Side-Chain Substitutions in a Minibinder Against a VbhA Domain Protein

The target is an antitoxin VbhA domain-containing protein from Cyanophyceae, and the sequence used may be only one domain of it. Its site combines an extended N-terminal strand with a largely nonpolar surface formed by helices and the loop between them.

Target sequence: MKVEHPNELPITEAEAKELEHLKKTIERAIEDGVITRAEFETIKGSIFRQGIISASQLNREISLYRQLVADKLGTGEIFAEPPQ

Starting minibinder, 93 residues: LARRRRRRKHPEPWGLSWLRITADNGNIVDLLVYVEIEGDYEEYVFLLEQFDARTGITTVRTFDELEDIEREIRKLPPDVRRVLLREIDYVLQ

A model of the two together, with the target as the first chain:
Amino acid sequence: MKVEHPNELPITEAEAKELEHLKKTIERAIEDGVITRAEFETIKGSIFRQGIISASQLNREISLYRQLVADKLGTGEIFAEPPQ
Amino acid sequence: LARRRRRRKHPEPWGLSWLRITADNGNIVDLLVYVEIEGDYEEYVFLLEQFDARTGITTVRTFDELEDIEREIRKLPPDVRRVLLREIDYVLQ
């Protein structure tokens, strides 16, 4: 029995297109330095959609969200609307 | 089943853990534990992906209740079950 914490698995063409679509959606949402509640809900809906999701693809999408949104909110590089 | 909401805080903002177990027979179990933020609440979500080497079938299930994923994990071989339950306990600490 092998136990590991993966960080990379092969990506399919369909998964890569979905990930690129999510990236563009996030980049558009944070472009002006502010993420709205509606944009936030749209991004969450894209990540946590029902259907054919795998552990590897969900991990990729959560990691992308963390990198582009959550980390930047934490450092103050972007802000949530309305101001907290 | 209603989603559980918790106010428990984590060392990391999202509490992400991805554990993969490859059994000697080629079966693969993936556990992904993550946190959704819903308004003012944090909610744990668990994803269990299972590959059956005998049939070649992969199943993916998500759970937002701890009791439900624990029930499914208890159906697994004892050595796999022990590792998965330990990981969940560690993450939920």

In the starting design, binder Arg20 and Thr22, on the second strand, form backbone hydrogen bonds with target Glu4 and Lys2. Side chains from the binder's sheet cover target Phe48, Ala55, Leu58 and Ile62, while its second helix meets the target's N-terminus. Every structure and effect described here comes from computational prediction, not measurement.

Each mutant is built from and compared with the reference, the best design up to that point. Substituted residues always belong to the binder.

1. The first mutant changes Trp14 to Ser, Trp18 to Tyr, Asp30 to Glu and Tyr90 to Arg. Trp18 rests against target Pro6, Leu9, Ser56 and Asn59, Trp14 and Asp30 graze target Arg66 and Ala55 respectively, and Tyr90 has no lasting contact. The predicted effect is negative, so the starting design remains the reference. The mutant cannot be placed reliably on the target, and no single substitution can be blamed.

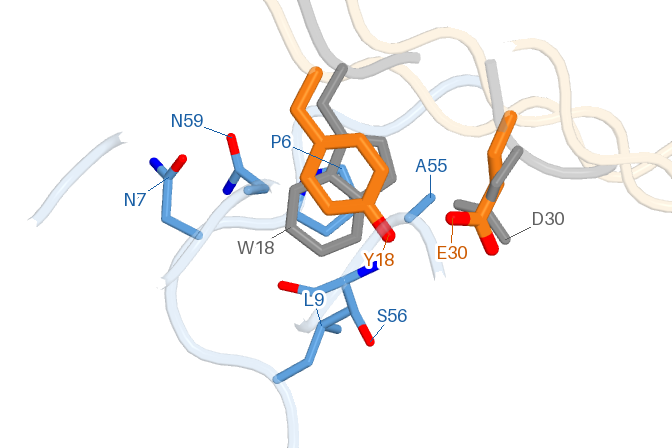
Trp18 to Tyr and Asp30 to Glu, with old side chains gray, new ones orange, and target residues, including Pro6, Ala55 and Asn59, blue. Throughout, dashed lines are the polar contacts of just the one model drawn; the discussion ignores those that don't recur across predictions.

2. Leu19 to Tyr alters a strand residue lying against target Val3 and His5, while Asp24 to Phe replaces a loop residue hydrogen-bonded to the backbone of target Met1. The mutant is a better predicted binder and becomes the reference. Tyr19 keeps only the His5 contact, and Phe24 has no stable partner. Binder Val45 takes over from binder Glu36 against target Phe48. With more contacts lost than gained, the interface does not explain the improvement.

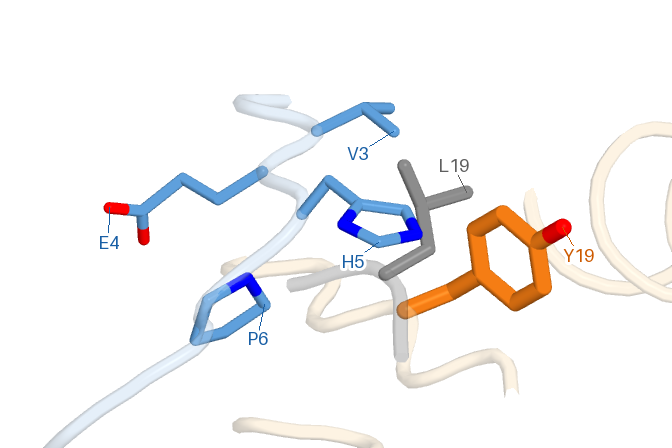
Leu19 to Tyr beside target Val3, Glu4, His5 and Pro6.

3. Trp18 to Ile and Tyr34 to Phe change two aromatic residues of the sheet. Trp18 spans target Pro6, Leu9, Ala55, Ser56 and Asn59, and Tyr34 covers target Phe48 and Ile62. By the model, this mutant is far less likely to bind, and it is discarded. Its position on the target is uncertain. Isoleucine may be too small to bridge the target's N-terminal segment and helix, although the hydroxyl lost at position 34 could also matter.

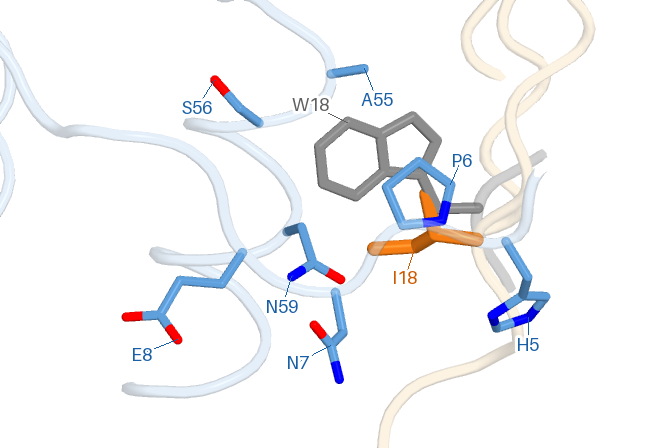
Trp18 to Ile, overlaid on the reference pose, near target Pro6, Ala55, Ser56 and Asn59.

4. Arg20 to Ala and Ala23 to Thr both fall on the second strand. Arg20 pairs with the backbone of target Glu4 and leans on target Pro6, whereas Ala23 only brushes target Met1. The predicted effect is strongly negative, and the reference stands. No dependable complex emerges. Since alanine can still form backbone hydrogen bonds, the long arginine side chain may be what is missed, but Thr23 cannot be excluded as a cause.

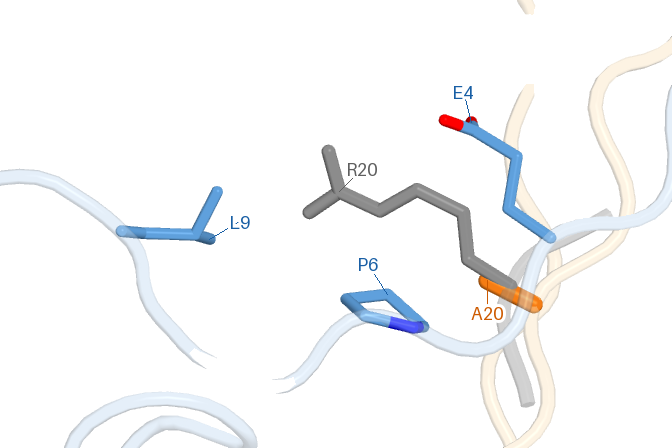
Arg20 to Ala, overlaid on the reference pose, with target Glu4, Pro6 and Leu9.

5. This mutant combines Glu12 to Arg, Trp14 to Tyr, Trp18 to Tyr and Tyr19 to Leu. Glu12 and Trp14 have no consistent partners, Trp18 bridges the target's Pro6 and Asn59 regions, and Tyr19 touches target His5. The result is a much better predicted binder, and all four substitutions enter the reference. Tyr14 lies against target Arg66 and Ala70 and hydrogen-bonds to target Asp71. Tyr18 retains the tryptophan's contacts, Leu19 recovers target Val3, and binder Arg20 settles against target Glu4 and Leu9, while Arg12 stays unengaged. Closer packing at both ends of the site is a plausible cause. Tyr18 also appears in mutant 1, which shows why a group's outcome cannot be assigned to each member.

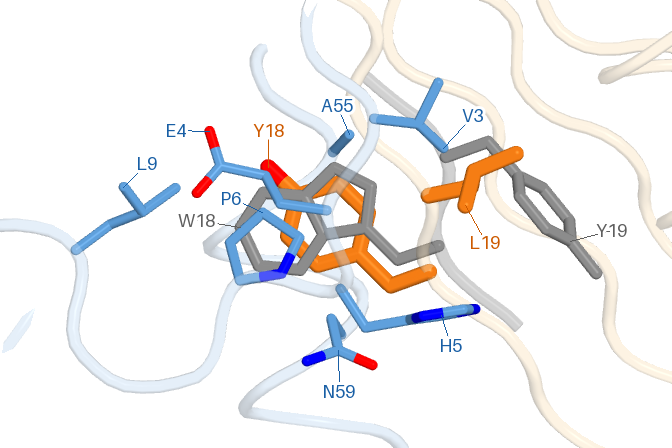
Trp18 to Tyr and Tyr19 to Leu among target Val3, His5, Pro6, Leu9 and Asn59.

6. Tyr18 to Trp restores the larger ring between target Pro6 and Asn59, and Leu19 to Arg replaces the side chain covering target Val3 and His5. The model makes binding much less likely, so neither is kept. The mutant has no well-defined placement. Because earlier references accommodate Trp18, suspicion falls on Arg19, which would bring a charge next to the nonpolar valine.

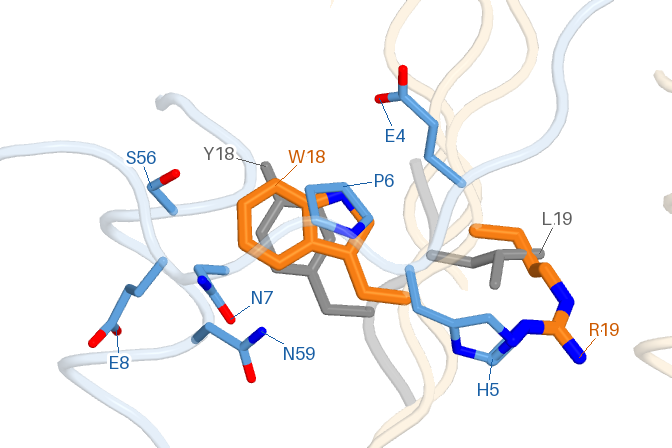
Tyr18 to Trp and Leu19 to Arg near target Glu4, His5, Pro6 and Asn59.

7. On the third strand, Leu32 to Met accompanies Glu38 to Gln. Leu32 sits on target Leu58 and Asn59, while Glu38 scarcely reaches target Lys44. This is a much poorer predicted binder, and the reference is unchanged. There is no trustworthy pose to inspect. Flexible methionine may fit the helix less well than branched leucine, or removing a negative charge near the lysine may be costly.

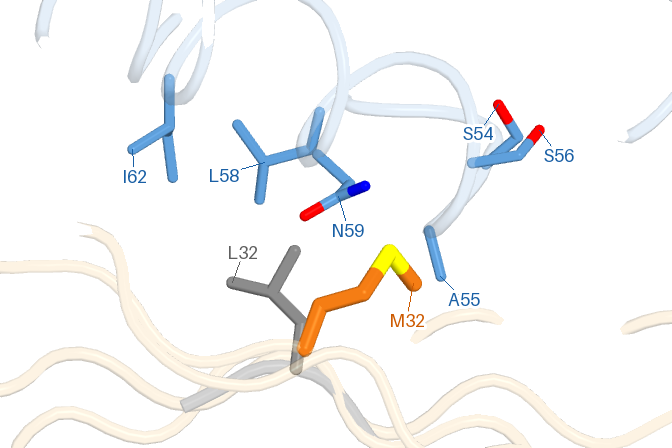
Leu32 to Met, overlaid on the reference pose, beside target Ala55, Leu58, Asn59 and Ile62.

8. Asp30 to Pro and Asp79 to Ile remove two acidic side chains, one on the third strand against target Ala55 and one on the second helix against target Met1. The predicted effect is negative, and both are dropped. The binder adopts a different pose in which neither new residue holds a contact. Proline lacks a backbone amide hydrogen and often disturbs strands, which might contribute to the shift.

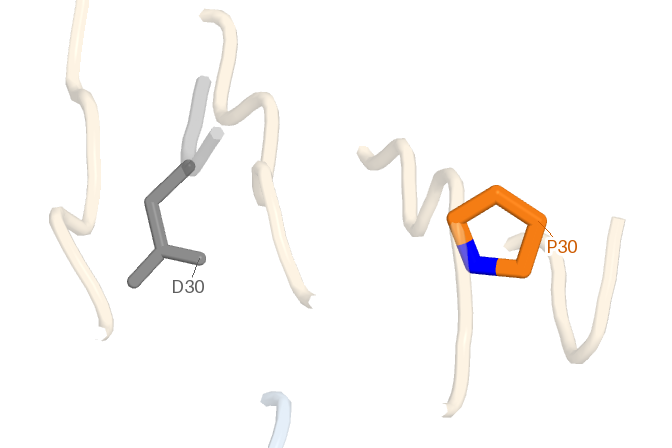
Asp30 to Pro, with the reference binder overlaid on the mutant's pose and no target residue near enough to draw.

9. Tyr14 to Phe removes the hydroxyl from a residue that bonds to target Asp71 and touches target Arg66 and Ala70. Val45 to Phe enlarges a fourth-strand residue facing target Phe48. By the model, the mutant is more likely to bind, and it becomes the reference. Phe14 loses the hydrogen bond but adds target Ile62 and Tyr65, while Phe45 reaches target Ile52 and Leu58 as well as Phe48. Binder Glu36 also gains target Tyr65. Broader burial of nonpolar surface probably helps, though the two rings' shares cannot be separated.

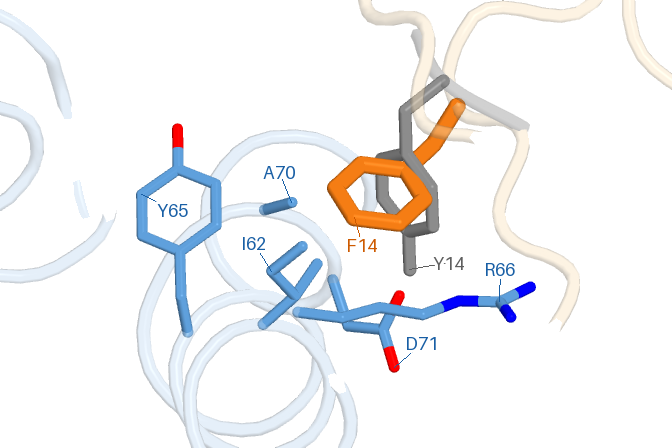
Tyr14 to Phe with target Ile62, Tyr65, Arg66, Ala70 and Asp71.

10. Leu1 to Lys is paired with Tyr18 to Asn. In the reference, Leu1 lies on target Lys44 and Phe48, and Tyr18 contacts target Pro6, Leu9, Ala55, Ser56 and Asn59. A large negative effect is predicted, and the pair is set aside. Lys1 makes no persistent contact. Asn18 keeps Pro6 and forms a backbone hydrogen bond to target His5, but no longer reaches the helix. Both polar replacements appear to give up useful packing.

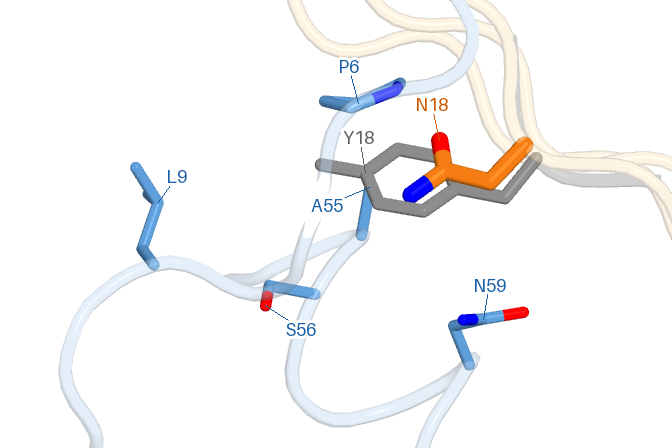
Tyr18 to Asn among target Pro6, Leu9, Ala55, Ser56 and Asn59.

11. The substitutions here are Tyr18 to Thr, Thr22 to Trp, Glu38 to Asp and Val80 to Leu. Tyr18 fills its bridging position, Thr22 pairs with target Lys2, and Glu38 and Val80 skim target Arg37 and Met1 respectively. The mutant is a far poorer predicted binder and is not retained. Trp22 preserves the pairing and adds contacts with target Lys2 and Glu4, and Leu80 rests on Met1. Thr18 forms hydrogen bonds with target His5 and Asn59 but loses the ring's packing. The gains elsewhere seem unable to offset that loss.

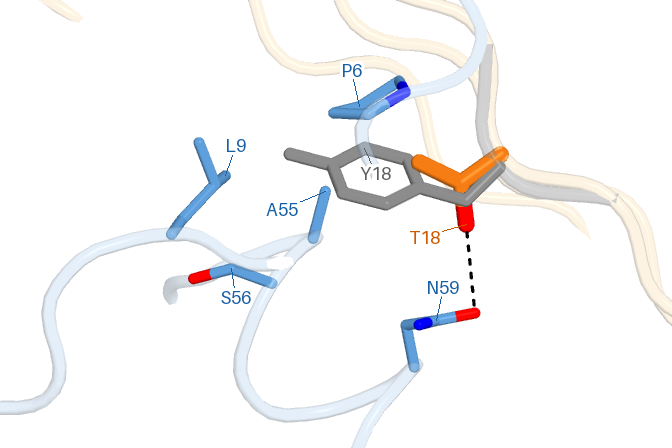
Tyr18 to Thr with target Pro6, Leu9, Ala55, Ser56 and Asn59.

12. Tyr18 to Phe, Arg20 to His, Tyr34 to Leu and Val80 to Leu are made together. Tyr18 and Arg20 share target Pro6 and Leu9, Tyr34 hydrogen-bonds to target Lys44 while covering target Phe48 and Ile62, and Val80 just reaches target Met1. Binding becomes far less likely in the model, and the reference holds. The complex is too uncertain to interpret. With three well-connected residues changed at once, the result does not establish whether position 18 needs its hydroxyl.

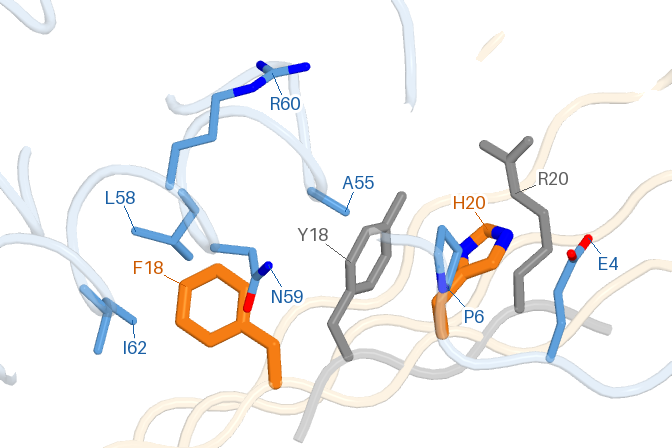
Tyr18 to Phe and Arg20 to His, overlaid on the reference pose, near target Glu4, Pro6, Ala55 and Asn59.

13. Asp30 to Ile changes a residue at the fringe of target Ala55, and Tyr34 to Trp enlarges the ring that meets target Lys44, Phe48 and Ile62. The predicted effect is sharply negative, so neither carries forward. Ile30 remains peripheral. Trp34 touches the same residues plus target Tyr65, but lacks the hydrogen bond to Lys44. Meanwhile binder Tyr18 loses target Leu9, and binder Glu49 loses its packing and hydrogen bond with Ala55. The bulkier ring may nudge the sheet out of position.

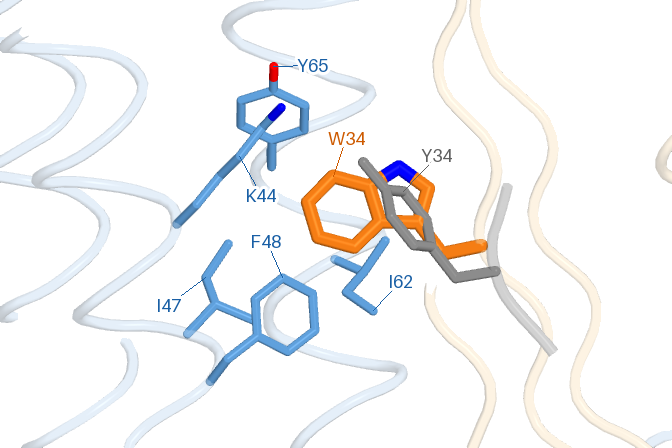
Tyr34 to Trp against target Lys44, Phe48, Ile62 and Tyr65.

14. Phe14 to Glu and Tyr34 to Asp exchange rings for carboxylates. Phe14 covers target Ile62, Tyr65, Arg66 and Ala70, and Tyr34 engages target Lys44, Phe48 and Ile62. This gives a poorer predicted binder, which is discarded. Glu14 makes only a backbone hydrogen bond to Arg66, while Asp34 keeps Ile62 and forms a salt bridge with Arg66. These polar interactions apparently do not repay the lost aromatic packing, perhaps because charged groups must shed water to form them.

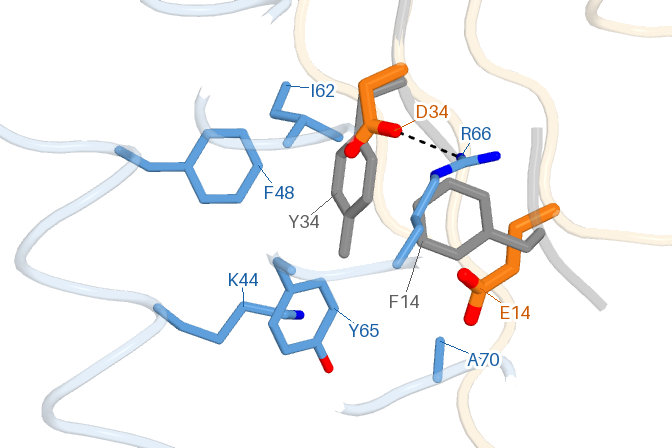
Phe14 to Glu and Tyr34 to Asp near target Lys44, Phe48, Ile62, Tyr65 and Arg66.

15. Leu19 to Phe alters the partner of target Val3 and His5, and Glu49 to Asp shortens the side chain bonded to the backbone of target Ala55. By the model, the mutant is less likely to bind than the reference, which stays. Phe19 only skirts the target strand, Asp49 loses Ala55, and binder Val83 and Glu87 release Val3 and His5. Aspartate is probably too short, and the rigid ring may fit poorly between the binder's helix and the target.

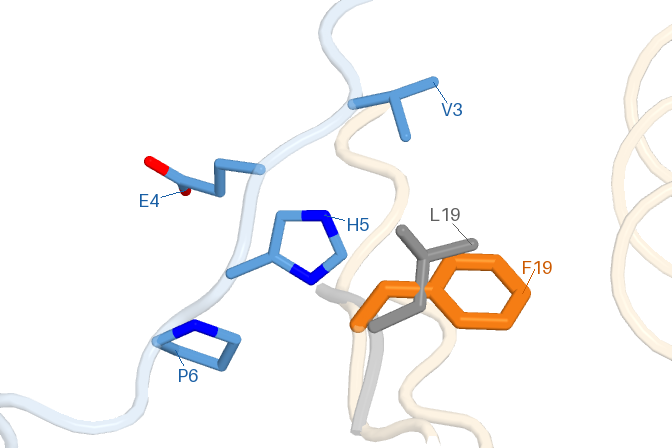
Leu19 to Phe alongside target Val3, Glu4, His5 and Pro6.

16. Thr22 to Asp changes a residue paired with target Lys2, while Leu47 to Thr shrinks a fourth-strand side chain touching target Ile52, Ala55 and Leu58. The pair has a negative predicted effect and is not adopted. Asp22 maintains the backbone pairing, but Thr47 reaches only Ala55. Binder Phe45 and Val60 also lose target Ile52 and Ile53 respectively, suggesting that the nonpolar cluster around this target loop has loosened.

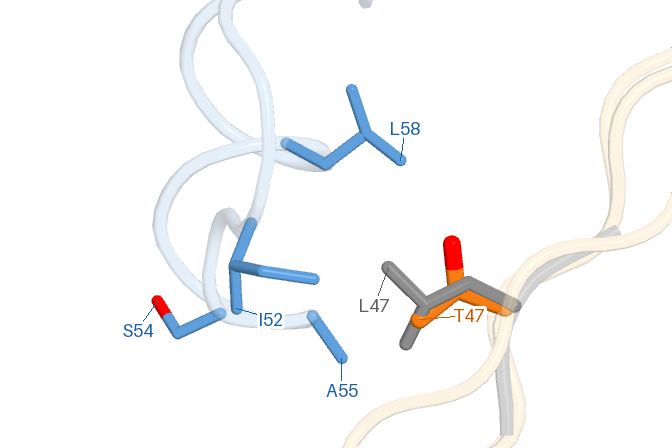
Leu47 to Thr near target Ile52, Ser54, Ala55 and Leu58.

17. Arg20 to Gln and Glu87 to Ser each remove a charge. Arg20 lies along target Glu4, Pro6 and Leu9, and Glu87 hydrogen-bonds to target His5 from the second helix. A poorer predicted binder results, leaving the reference in place. Gln20 preserves the backbone pairing with Glu4 but rests only on Pro6, and Ser87 has no regular partner. Both replacements may simply lack the necessary reach.

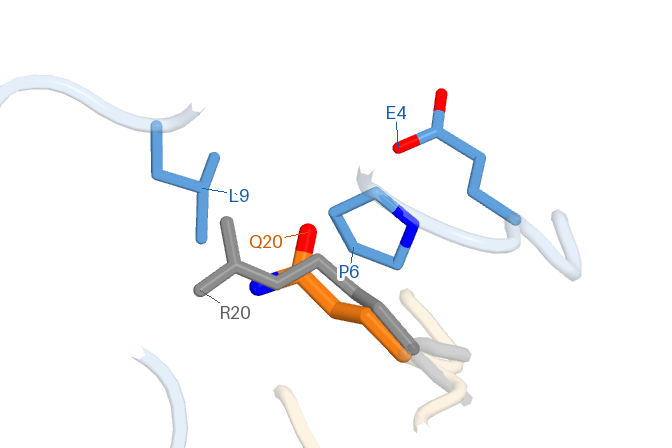
Arg20 to Gln beside target Glu4, Pro6 and Leu9.

18. Leu19 to Tyr and Leu47 to Tyr replace one leucine on target Val3 and His5 and another on target Ile52, Ala55 and Leu58. The predicted effect is strongly negative, and both leucines are kept. Tyr19 again touches only His5. Tyr47 adds target Ile53 and Ser54, with a hydrogen bond to the Ile53 backbone, yet binder Tyr18 loses target Leu9 and Ser56, and binder Glu49 loses its bond to Ala55. Since Tyr19 is tolerated in mutant 2, crowding by Tyr47 is a reasonable explanation, although the backgrounds differ.

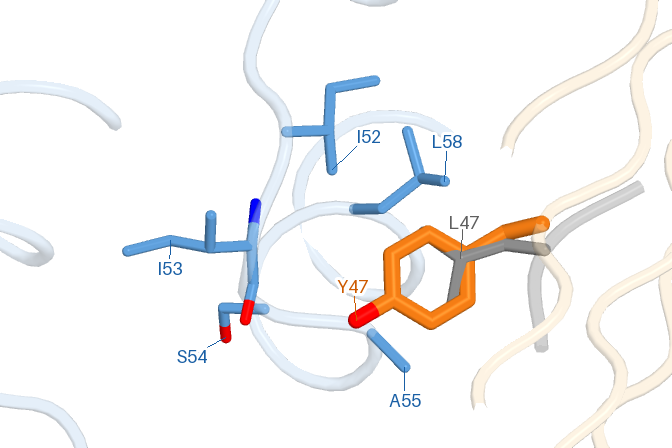
Leu47 to Tyr with target Ile52, Ile53, Ser54, Ala55 and Leu58.

19. Leu16 to Ser is combined with Asp30 to Pro. Leu16, on the second strand, contacts target Ile62, and Asp30 lightly touches target Ala55. The mutant is much less likely to bind, by the model, and is rejected. No convincing arrangement of the two proteins is found. The penalty exceeds that of mutant 8, which also carries Pro30, so losing the nonpolar leucine may add to any strain in the sheet.

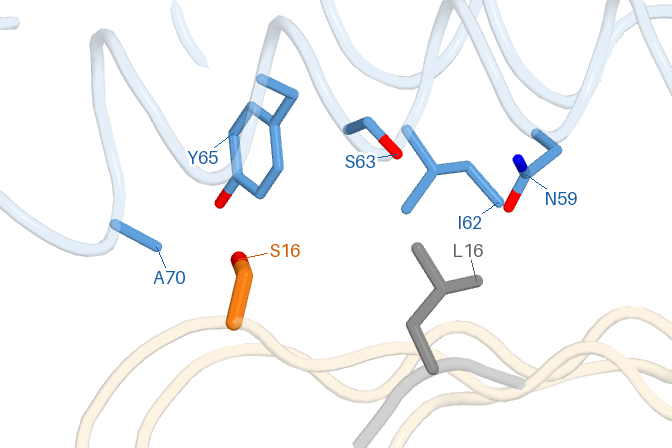
Leu16 to Ser, overlaid on the reference pose, near target Asn59, Ile62, Ser63 and Tyr65.

The best design overall is mutant 9, a far better predicted binder than the starting design, with a confidently modelled interface. It carries Glu12 to Arg, Trp14 to Phe, Trp18 to Tyr, Asp24 to Phe and Val45 to Phe, with position 19 back at its original leucine.

Final sequence: LARRRRRRKHPRPFGLSYLRITAFNGNIVDLLVYVEIEGDYEEYFFLLEQFDARTGITTVRTFDELEDIEREIRKLPPDVRRVLLREIDYVLQ

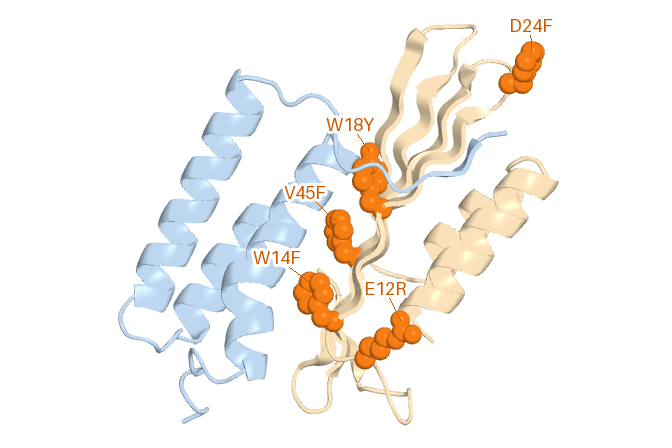
The final complex, with the target pale blue, the binder pale orange and side chains that differ from the start as orange spheres.

Against this target, the predictions favor a sheet that pairs with the N-terminal strand and spreads nonpolar side chains over the helices. Every mutant carries several substitutions, so the preferences at single positions remain inferences. Along the target strand, the favored binder has backbone hydrogen bonds from positions 20 and 22, a long arginine at 20, and leucine at 19 against target Val3 and His5. An aromatic ring at 18, tyrosine in the best design, links target Pro6 and Leu9 to the helix around target Asn59.

Over the helices, the predictions favor phenylalanine at binder position 14, covering target Ile62 and Tyr65, and at 45, covering target Phe48, Ile52 and Leu58. Leucines at 16, 32 and 47 complete this surface, while binder Tyr34 and Glu49 supply hydrogen bonds to target Lys44 and the Ala55 backbone. The predictions disfavor small or charged replacements at the nonpolar and aromatic positions, shorter side chains at 20 and 49, proline at 30, and extra bulk at 34 or 47, where contacts gained locally come with losses elsewhere in the interface.